Client: My target is a PemK/MazF family toxin from a type II toxin-antitoxin system in Brevibacillus, and my starting design is a 76-residue minibinder.

Target: MTYEQGSIVLLPFPFSDLEGMEKRPALVLSNADSQEKTGRFICMMITSAMPVNEYDIVIQNWEAAGLLKPSVAKVNRVFTINQELVIKVLGKLEHSDFYTIFQAFFRLFQERSTKSQE

Starting binder: GPVSEELREILDTLVDIMLDIFKKEFEEHPDEVEKIIKEPNKFIEEMKKILKRFGVEDLIVKLEKEAKEVIEKARQ

Here is the predicted structure of the unmutated complex.
């Protein structure tokens, strides 16, 4: 089953352990074609913790997106997840929130006079 | 280049997201396509710099081809 880009999904934590007691939201970044071809998707962690730095992007329309609490996207916490680990779909980000998160995620890869990892 | 498979997939996803944003912008403003094309060029140029720095030049080819296709379809 593929999940629409910009959807918020519920995943087990730790992400590789379906027997885990914790469930956490994540933002789907991959498109459906990529998911169909690979059986997995790239996602970004969402948390209800207060933002602590510039990599924590506040989700303005969190309730409309299906989140139960004010939440942030952690743009430096990105994972590859097997589609079979998805417990359920919580909702979808409004476009303005998705665009703001994309801009912050894009900035992670721009040069700032530092060498990036390989 | 020597980037990991995971990093390559992330960069490919970043390209796909950017192209999807442009496509949506053109669909919402079909009578302003020529004006809109000028604004997205900043992201395209910055994306090319990123892809070249990581040595994934085949993703640059993909970006250029798909951006051209999105623009051509929007002009129809």
């Amino acid at each position: 089953m593929t999940y629409e880009q910009g959807s918020i999904v519920l995943l087990p934590f730790p992400f590789s352990d379906l027997e885990g007691m914790e469930k956490r939201p994540a933002l789907v970044l991959s498109n459906a074609d990529s998911q169909e071809k690979t059986g997995r998707f790239i996602c970004m962690m969402i948390t209800s913790a207060m933002p602590v730095n510039e990599y924590d992007i506040v989700i303005q329309n969190w309730e409309a997106a299906g989140l139960l609490k004010p939440s942030v996207a952690k743009v430096n916490r990105v994972f590859t997840i097997n589609q079979e680990l998805v417990i359920k779909v919580l909702g979808k980000l409004e476009h303005s929130d998705f665009y703001t998160i994309f801009q912050a995620f894009f900035r992670l890869f721009q040069e700032r006079s530092t060498k990036s990892q390989e | 280049g020597p980037v990991s498979e995971e990093l390559r997939e992330i960069l490919d996803t970043l390209v796909d997201i950017m192209l999807d944003i442009f496509k949506k912008e053109f669909e919402e403003h079909p009578d302003e396509v020529e004006k809109i094309i000028k604004e997205p060029n900043k992201f395209i140029e910055e994306m090319k710099k990123i892809l070249k720095r990581f040595g994934v030049e085949d993703l640059i080819v993909k970006l250029e081809k798909e951006a051209k296709e999105v623009i051509e379809k929007a002009r129809q």

Where does the binder sit?

Consultant: Its first two helices lie against the target helix carrying Phe98, Phe102, Phe105, Phe106 and Phe109, and reach the nearby Leu29, Asn31, Arg40 and Ile42. Every structure and binding effect here is computed, not measured. We compare each variant with the parent, the best design so far.

Client: Is Lys24Tyr/Glu46Ile expected to raise or lower affinity?

Consultant: Expected to lower it sharply. In the parent, Lys24 on helix 1 touches target His95, and Glu46 on helix 2 rests against target Phe106. The variant has no reliable placement, so the contacts cannot tell us which mutation is responsible.

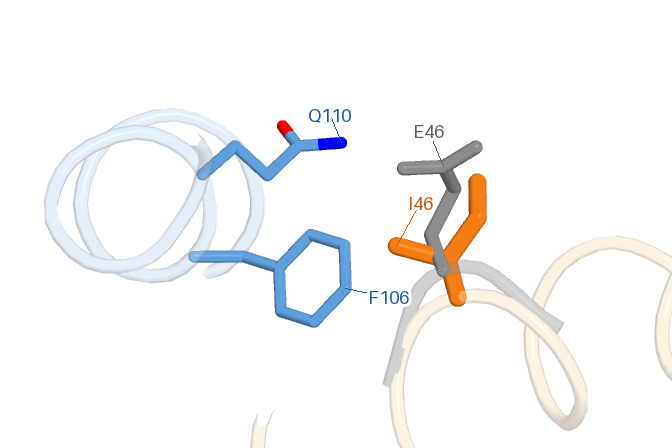
Glu46Ile near target Phe106 and Gln110, with the old side chain gray, the new one orange and target residues blue. The close-ups each come from a single predicted structure, whose polar contacts are dashed; the discussion ignores those that don't recur across predictions.

Client: Should I prioritize Met18Leu/Asp20Asn?

Consultant: Yes, predicted binding rises, and this becomes the parent. Both sit on helix 1. Leu18 keeps methionine's contact with target Phe102, while Asn20 hydrogen-bonds to target Gln5, which aspartate only grazed. The neutral amide may be a better partner, though neither mutation is tested alone. The gain comes despite binder Arg53 losing its salt bridge to target Glu111.

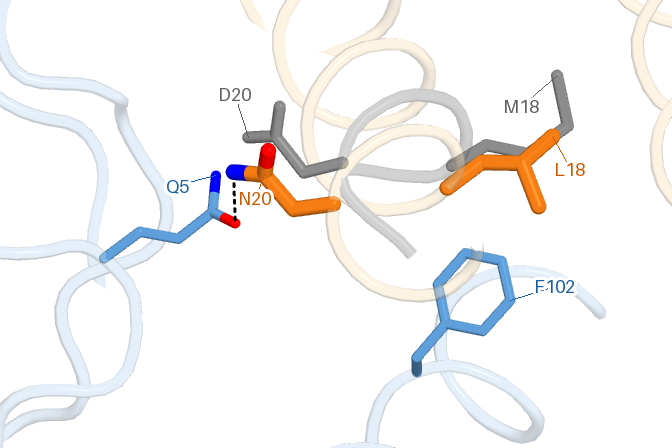
Met18Leu/Asp20Asn with target Gln5 and Phe102.

Client: If I introduce Leu14Phe/Phe43Gln/Ile50Phe, does binding go down?

Consultant: Yes, it is predicted to drop steeply, with no dependable docking. The parent's Leu14 nestles among target Phe102, Phe105, Phe106 and Phe109. From helix 2, Phe43 covers Phe102 and Phe106, and Ile50 meets Phe106 and Phe109. Added bulk and a polar replacement could each disrupt this hydrophobic core.

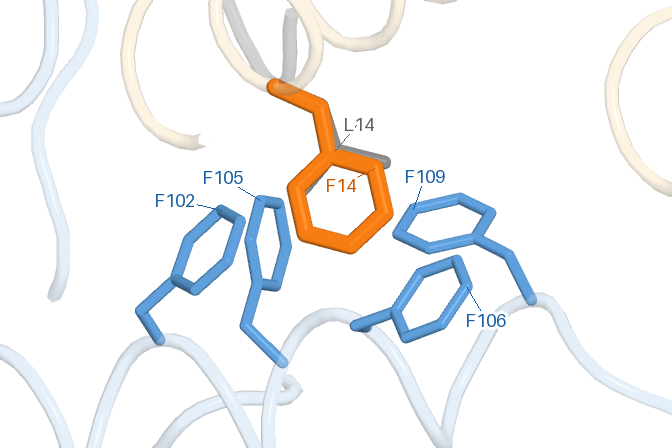
Leu14Phe with target Phe102, Phe105, Phe106 and Phe109.

Client: Your verdict on Leu14Asp/Ile21Met/Phe43Val: tighter, looser or the same?

Consultant: Much looser in the model, which finds no convincing arrangement. Ile21 on helix 1 normally contacts target His95, Phe98, Tyr99 and Phe102. Burying a charge among phenylalanines at binder position 14 is probably costly, but reshaping 21 and shrinking 43 may also contribute.

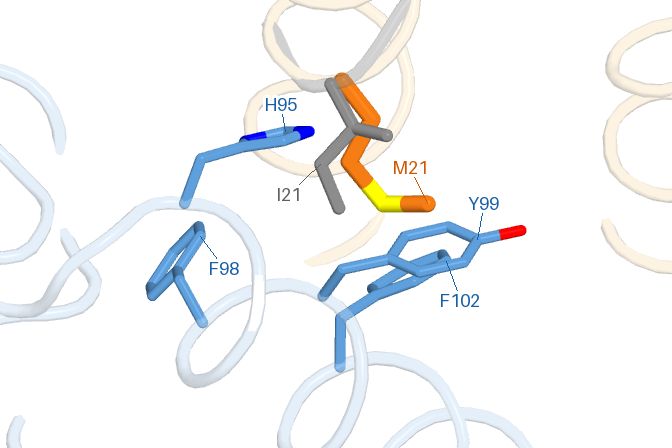
Ile21Met, overlaid on the parent's pose, with target His95, Phe98, Tyr99 and Phe102.

Client: Is Leu11Phe/Arg53Met bad news for binding?

Consultant: Probably, as predicted binding appears to suffer. Phe11 on helix 1 still meets target Phe109, and binder Phe43 gains target Gln103. But methionine cannot replace the hydrogen bond from Arg53, on helix 2, to the Phe109 backbone, and it makes no lasting contact. That loss is a plausible cause, and the parent stays.

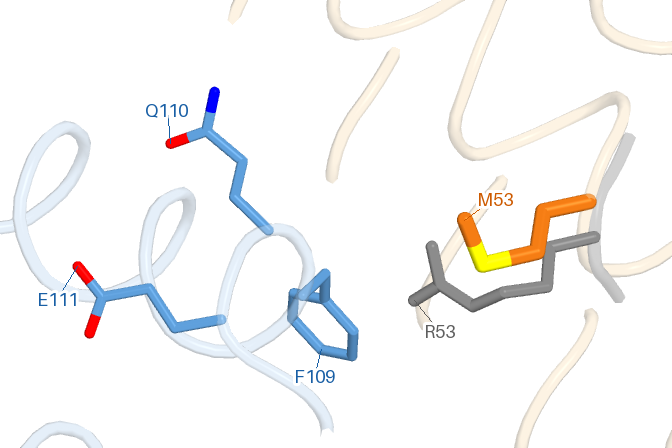
Arg53Met near target Phe109, Gln110 and Glu111.

Client: Would you expect Glu46Lys to enhance or reduce affinity?

Consultant: I expect it to reduce affinity. Lysine leans on target Phe106 just as glutamate does, so the contacts don't explain it. The charge reversal itself may be unfavorable.

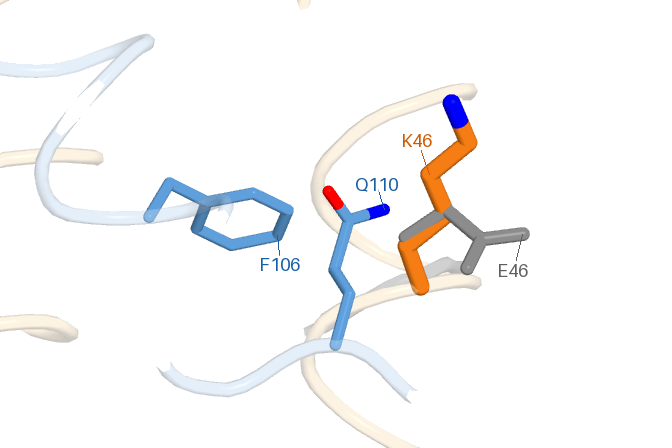
Glu46Lys beside target Phe106 and Gln110.

Client: Does Ile10Ala/Phe43Ile deserve priority?

Consultant: No, predicted binding falls a long way, and the binder's position becomes uncertain. The parent's Ile10, on helix 1, touches target Phe109, while Phe43 spans target Phe102 and Phe106. Both replacements are hydrophobic but smaller, so they may leave these rings poorly covered.

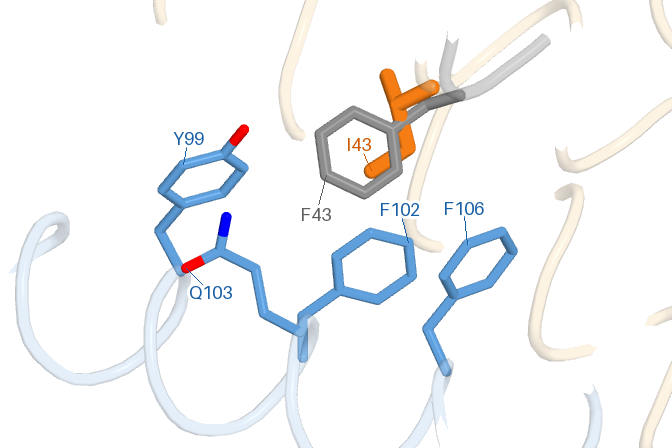
Phe43Ile with target Tyr99, Phe102, Gln103 and Phe106.

Client: Does binding go down with Leu14Trp alone?

Consultant: Yes, heavily, according to the prediction, and no trustworthy complex emerges. The space leucine fills among the target's phenylalanines seems too tight for tryptophan. That would also fit the earlier variant containing Leu14Phe.

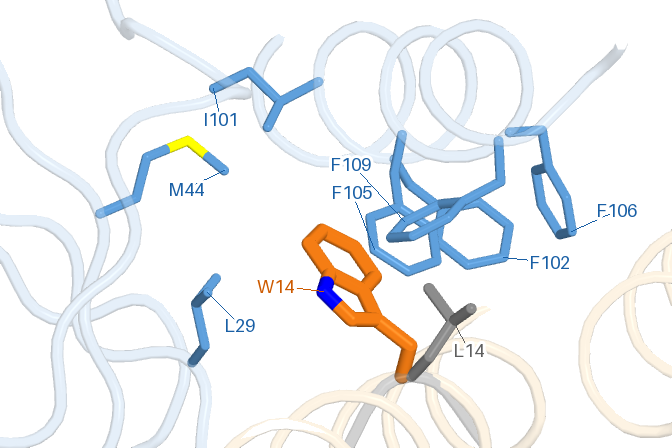
Leu14Trp amid target Leu29, Phe102, Phe105, Phe106 and Phe109.

Client: Tighter, looser or the same for Leu18Asp?

Consultant: Predicted to be far looser, without a settled binding mode. Leucine and the original methionine both offer target Phe102 a nonpolar surface. Aspartate is shorter and charged, and shedding its water beside that ring is likely to be expensive.

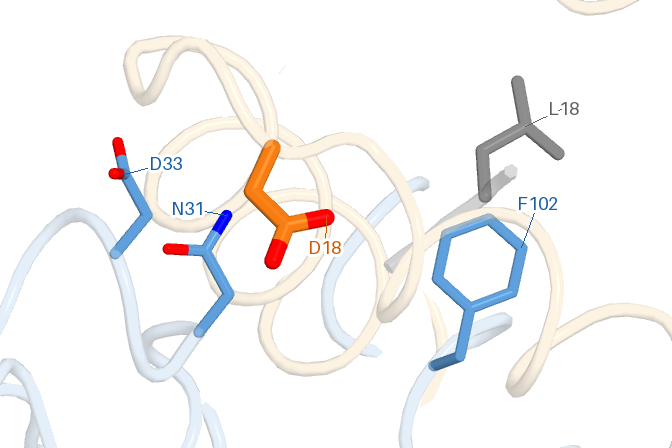
Leu18Asp, superimposed on the parent's pose, with target Asn31, Asp33 and Phe102.

Client: Is Glu9Pro/Glu28Trp bad news?

Consultant: Yes, computed binding suffers badly. On helix 1, Glu9's salt bridge to target Arg40 gives way to a proline that only brushes target Ile42. Trp28 loses glutamate's faint contact with target His95. The binder shifts, separating Asn20 from target Gln5 and Ile21 from target His95 and Phe98. Proline may also distort the helix, but the mutations' effects cannot be separated.

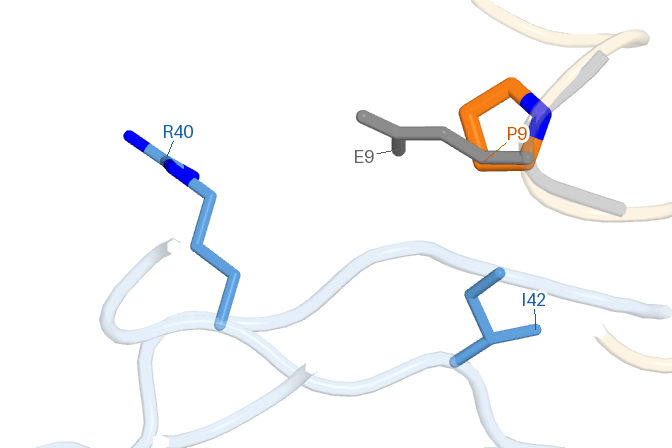
Glu9Pro with target Arg40 and Ile42.

Client: Is Thr13Asn/Glu25Leu expected to strengthen or weaken binding?

Consultant: Expected to weaken it greatly, leaving no credible placement. Along the parent's helix 1, Thr13 lies against target Leu29 and Glu25 hydrogen-bonds to target His95. Asparagine lacks threonine's methyl group, and leucine's side chain cannot hydrogen-bond, so each may mismatch its partner.

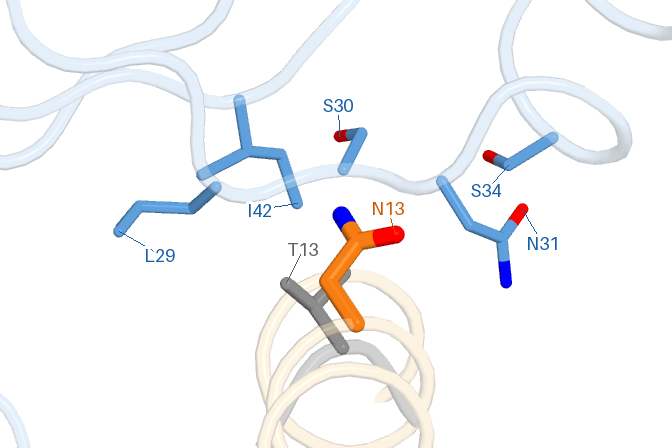
Thr13Asn, laid over the parent's pose, near target Leu29, Asn31 and Ile42.

Client: Should Glu6Met/Leu11Met/Ile21Thr be high on my list?

Consultant: No, modelled binding falls sharply. Met6, early in helix 1, only skims target Val78, Phe79 and Thr80, where glutamate skimmed Thr80. Met11 retains target Phe109. The smaller, more polar Thr21 keeps target Tyr99 but loses His95, Phe98 and Phe102, and binder Phe43 also leaves Phe102. Binder Asp16 gains a hydrogen bond to target Gln5 and Arg53 regains its salt bridge, but these apparently cannot offset the lost packing.

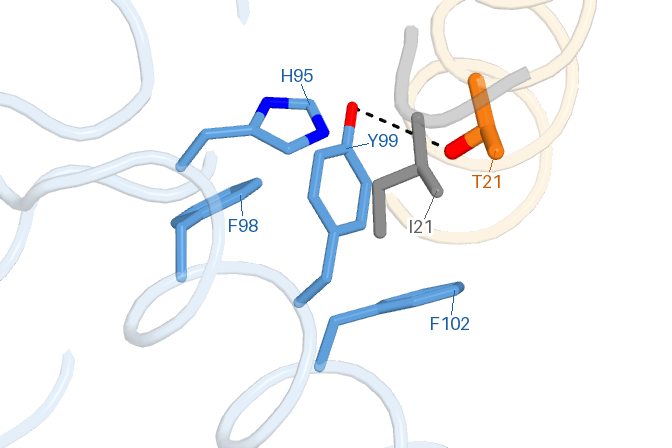
Ile21Thr with target His95, Phe98, Tyr99 and Phe102.

Client: If I make Leu11Arg/Ile21Leu, does binding drop?

Consultant: Yes, the predicted drop is large, and the docking is unreliable. Arginine puts a charge where leucine met target Phe109, while Leu21 changes the branching against target Phe98, Tyr99 and Phe102. Either could matter, since Ile21 is never replaced on its own.

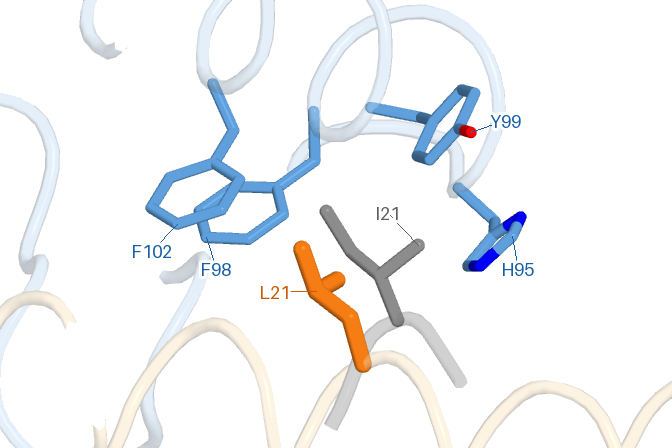
Ile21Leu with target His95, Phe98, Tyr99 and Phe102.

Client: What is the verdict on Phe43Trp?

Consultant: About the same predicted binding, so the parent keeps phenylalanine. Tryptophan preserves the contacts with target Phe102 and Phe106 and adds Gln103, while binder Glu46 gains a hydrogen bond to target Gln110. There seems to be room for a larger ring here, though no reward for it.

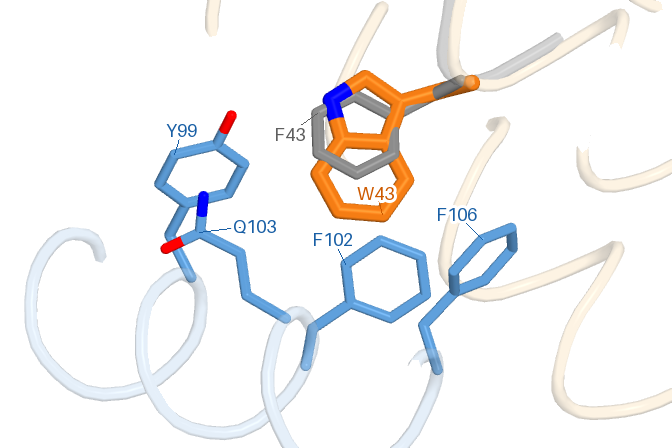
Phe43Trp with target Tyr99, Phe102, Gln103 and Phe106.

Client: Is Leu11Ala bad news for binding?

Consultant: Yes, predicted binding suffers severely. Alanine no longer reaches target Phe109, although binder Phe54 picks up that ring. Binder Leu14 also loses target Phe102 and Phe106, and Phe43 loses Phe102. Leu11 may therefore help hold the neighboring core in place.

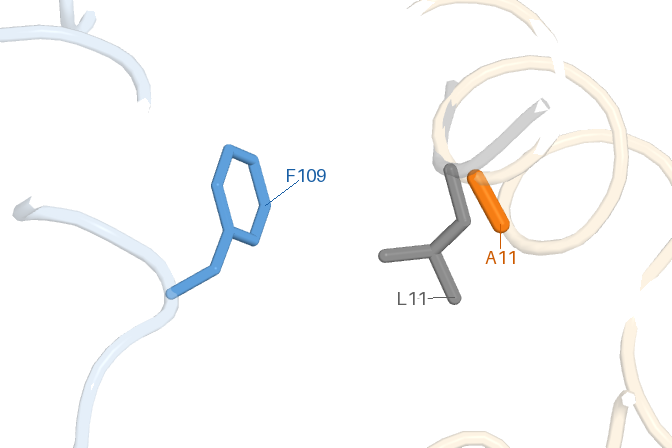
Leu11Ala beside target Phe109.

Client: Is Ile17Met expected to enhance or reduce affinity?

Consultant: Expected to enhance it, making this the new parent. On helix 1, methionine keeps isoleucine's contacts with target Leu29, Phe98 and Phe102, gives up Gln5 and reaches Phe105. Its longer, flexible chain probably fits deeper among the rings. Binder Phe43 also gains target Gln103.

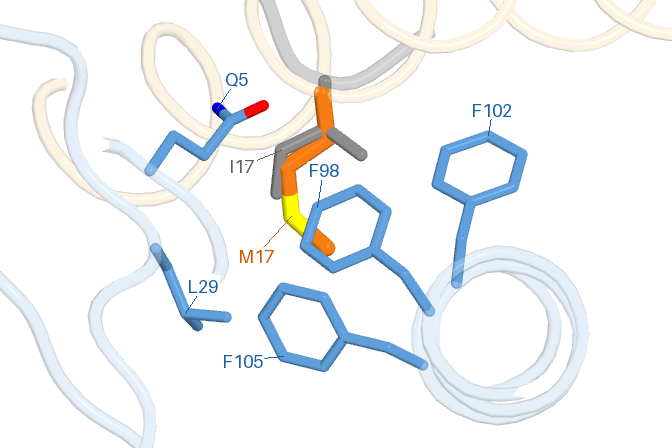
Ile17Met with target Gln5, Leu29, Phe98, Phe102 and Phe105.

Client: Should I prioritize Ile50Met/Arg53His?

Consultant: There is no particular reason to: predicted binding is about unchanged, and the parent stays. Met50 still touches target Phe106 and Phe109. In this parent, Arg53 bonds to the Phe109 backbone and forms a salt bridge with target Glu111, whereas histidine hydrogen-bonds to Glu111. Binder Leu7 replaces Leu11 against Phe109, and Met47 gains target Phe102. These exchanges seem to balance.

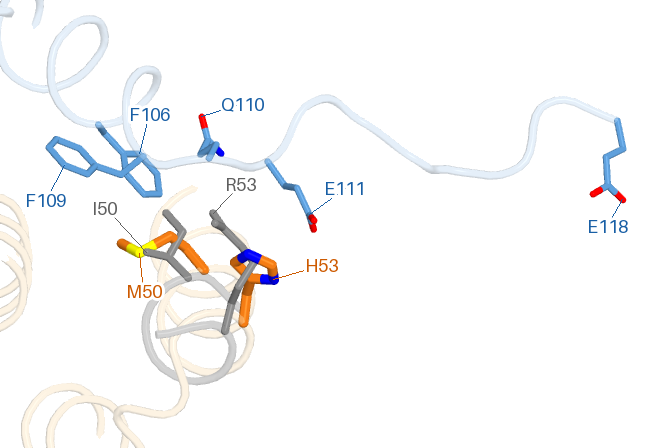
Ile50Met/Arg53His with target Phe106, Phe109, Gln110 and Glu111.

Client: Does binding go down with Asp12Glu/Ile36Val/Pro40Ala?

Consultant: No, it is predicted to go up, and these mutations are kept. Position 12 is on helix 1 and the others on helix 2, but none holds a target contact before or after. Elsewhere, binder Glu25 gains target Tyr99, Glu28 settles against target His95, and Glu46 hydrogen-bonds to target Gln110. Glutamate and alanine generally suit helices better than aspartate and proline, so the benefit may be indirect, with no single mutation credited.

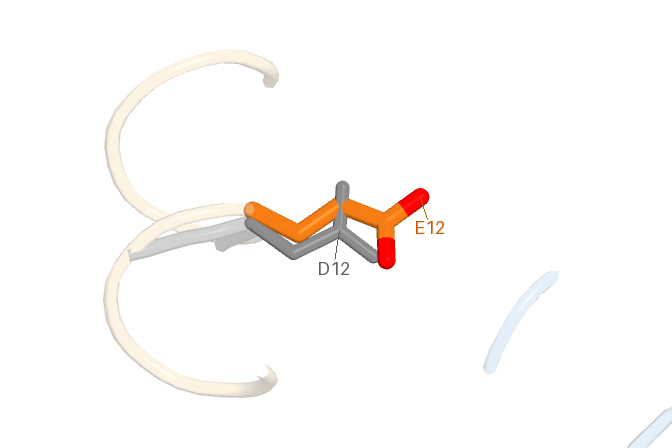
Asp12Glu, with no target residue near enough to be drawn.

Client: Which design comes out best overall?

Consultant: That last variant, which carries Asp12Glu/Ile17Met/Met18Leu/Asp20Asn/Ile36Val/Pro40Ala. It is predicted to bind far better than the starting design, with a confidently modelled interface.

Final binder: GPVSEELREILETLVDMLLNIFKKEFEEHPDEVEKVIKEANKFIEEMKKILKRFGVEDLIVKLEKEAKEVIEKARQ

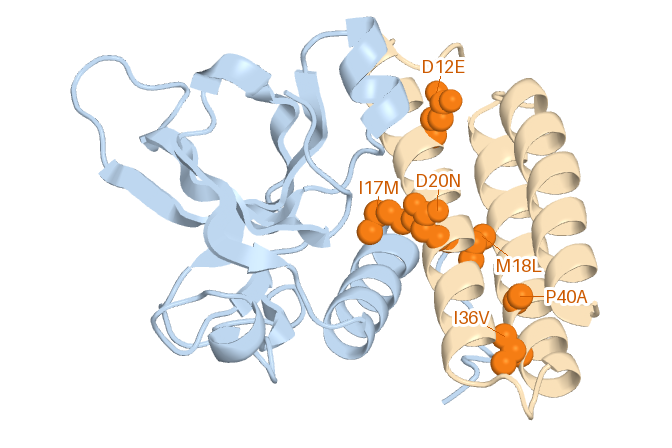
The whole final complex, with the target pale blue, the binder pale orange and side chains that differ from the start as orange spheres.

Client: So what does this target want from a binder?

Consultant: The predictions favor closely fitted hydrophobic side chains over its phenylalanine-rich helix. On binder helix 1, that means Leu14 at the center, a flexible Met17 reaching target Phe105, Leu18 against Phe102, Ile10 and Leu11 against Phe109, and Ile21 by Phe98 and Tyr99. On helix 2, they favor a large aromatic at 43 and isoleucine at 50, with methionine tolerated there alongside His53.

Around that core, the favored design pairs binder Glu9 with target Arg40, Thr13 with Leu29, Asp16 and Asn20 with Asn31, Asn20 also with Gln5, Glu25 with His95, and Glu46 with Gln110. Binder position 53 seems to need a hydrogen-bond donor near target Phe109 and Glu111. Helix-friendly residues away from the interface may help too.

The predictions argue against tryptophan at binder position 14, aspartate at 18, alanine at 11 and lysine at 46. Less certainly, because the mutations came in combination, they discourage shrinking 10 or 43, replacing Ile21, charging 11 or 14, and putting proline at 9.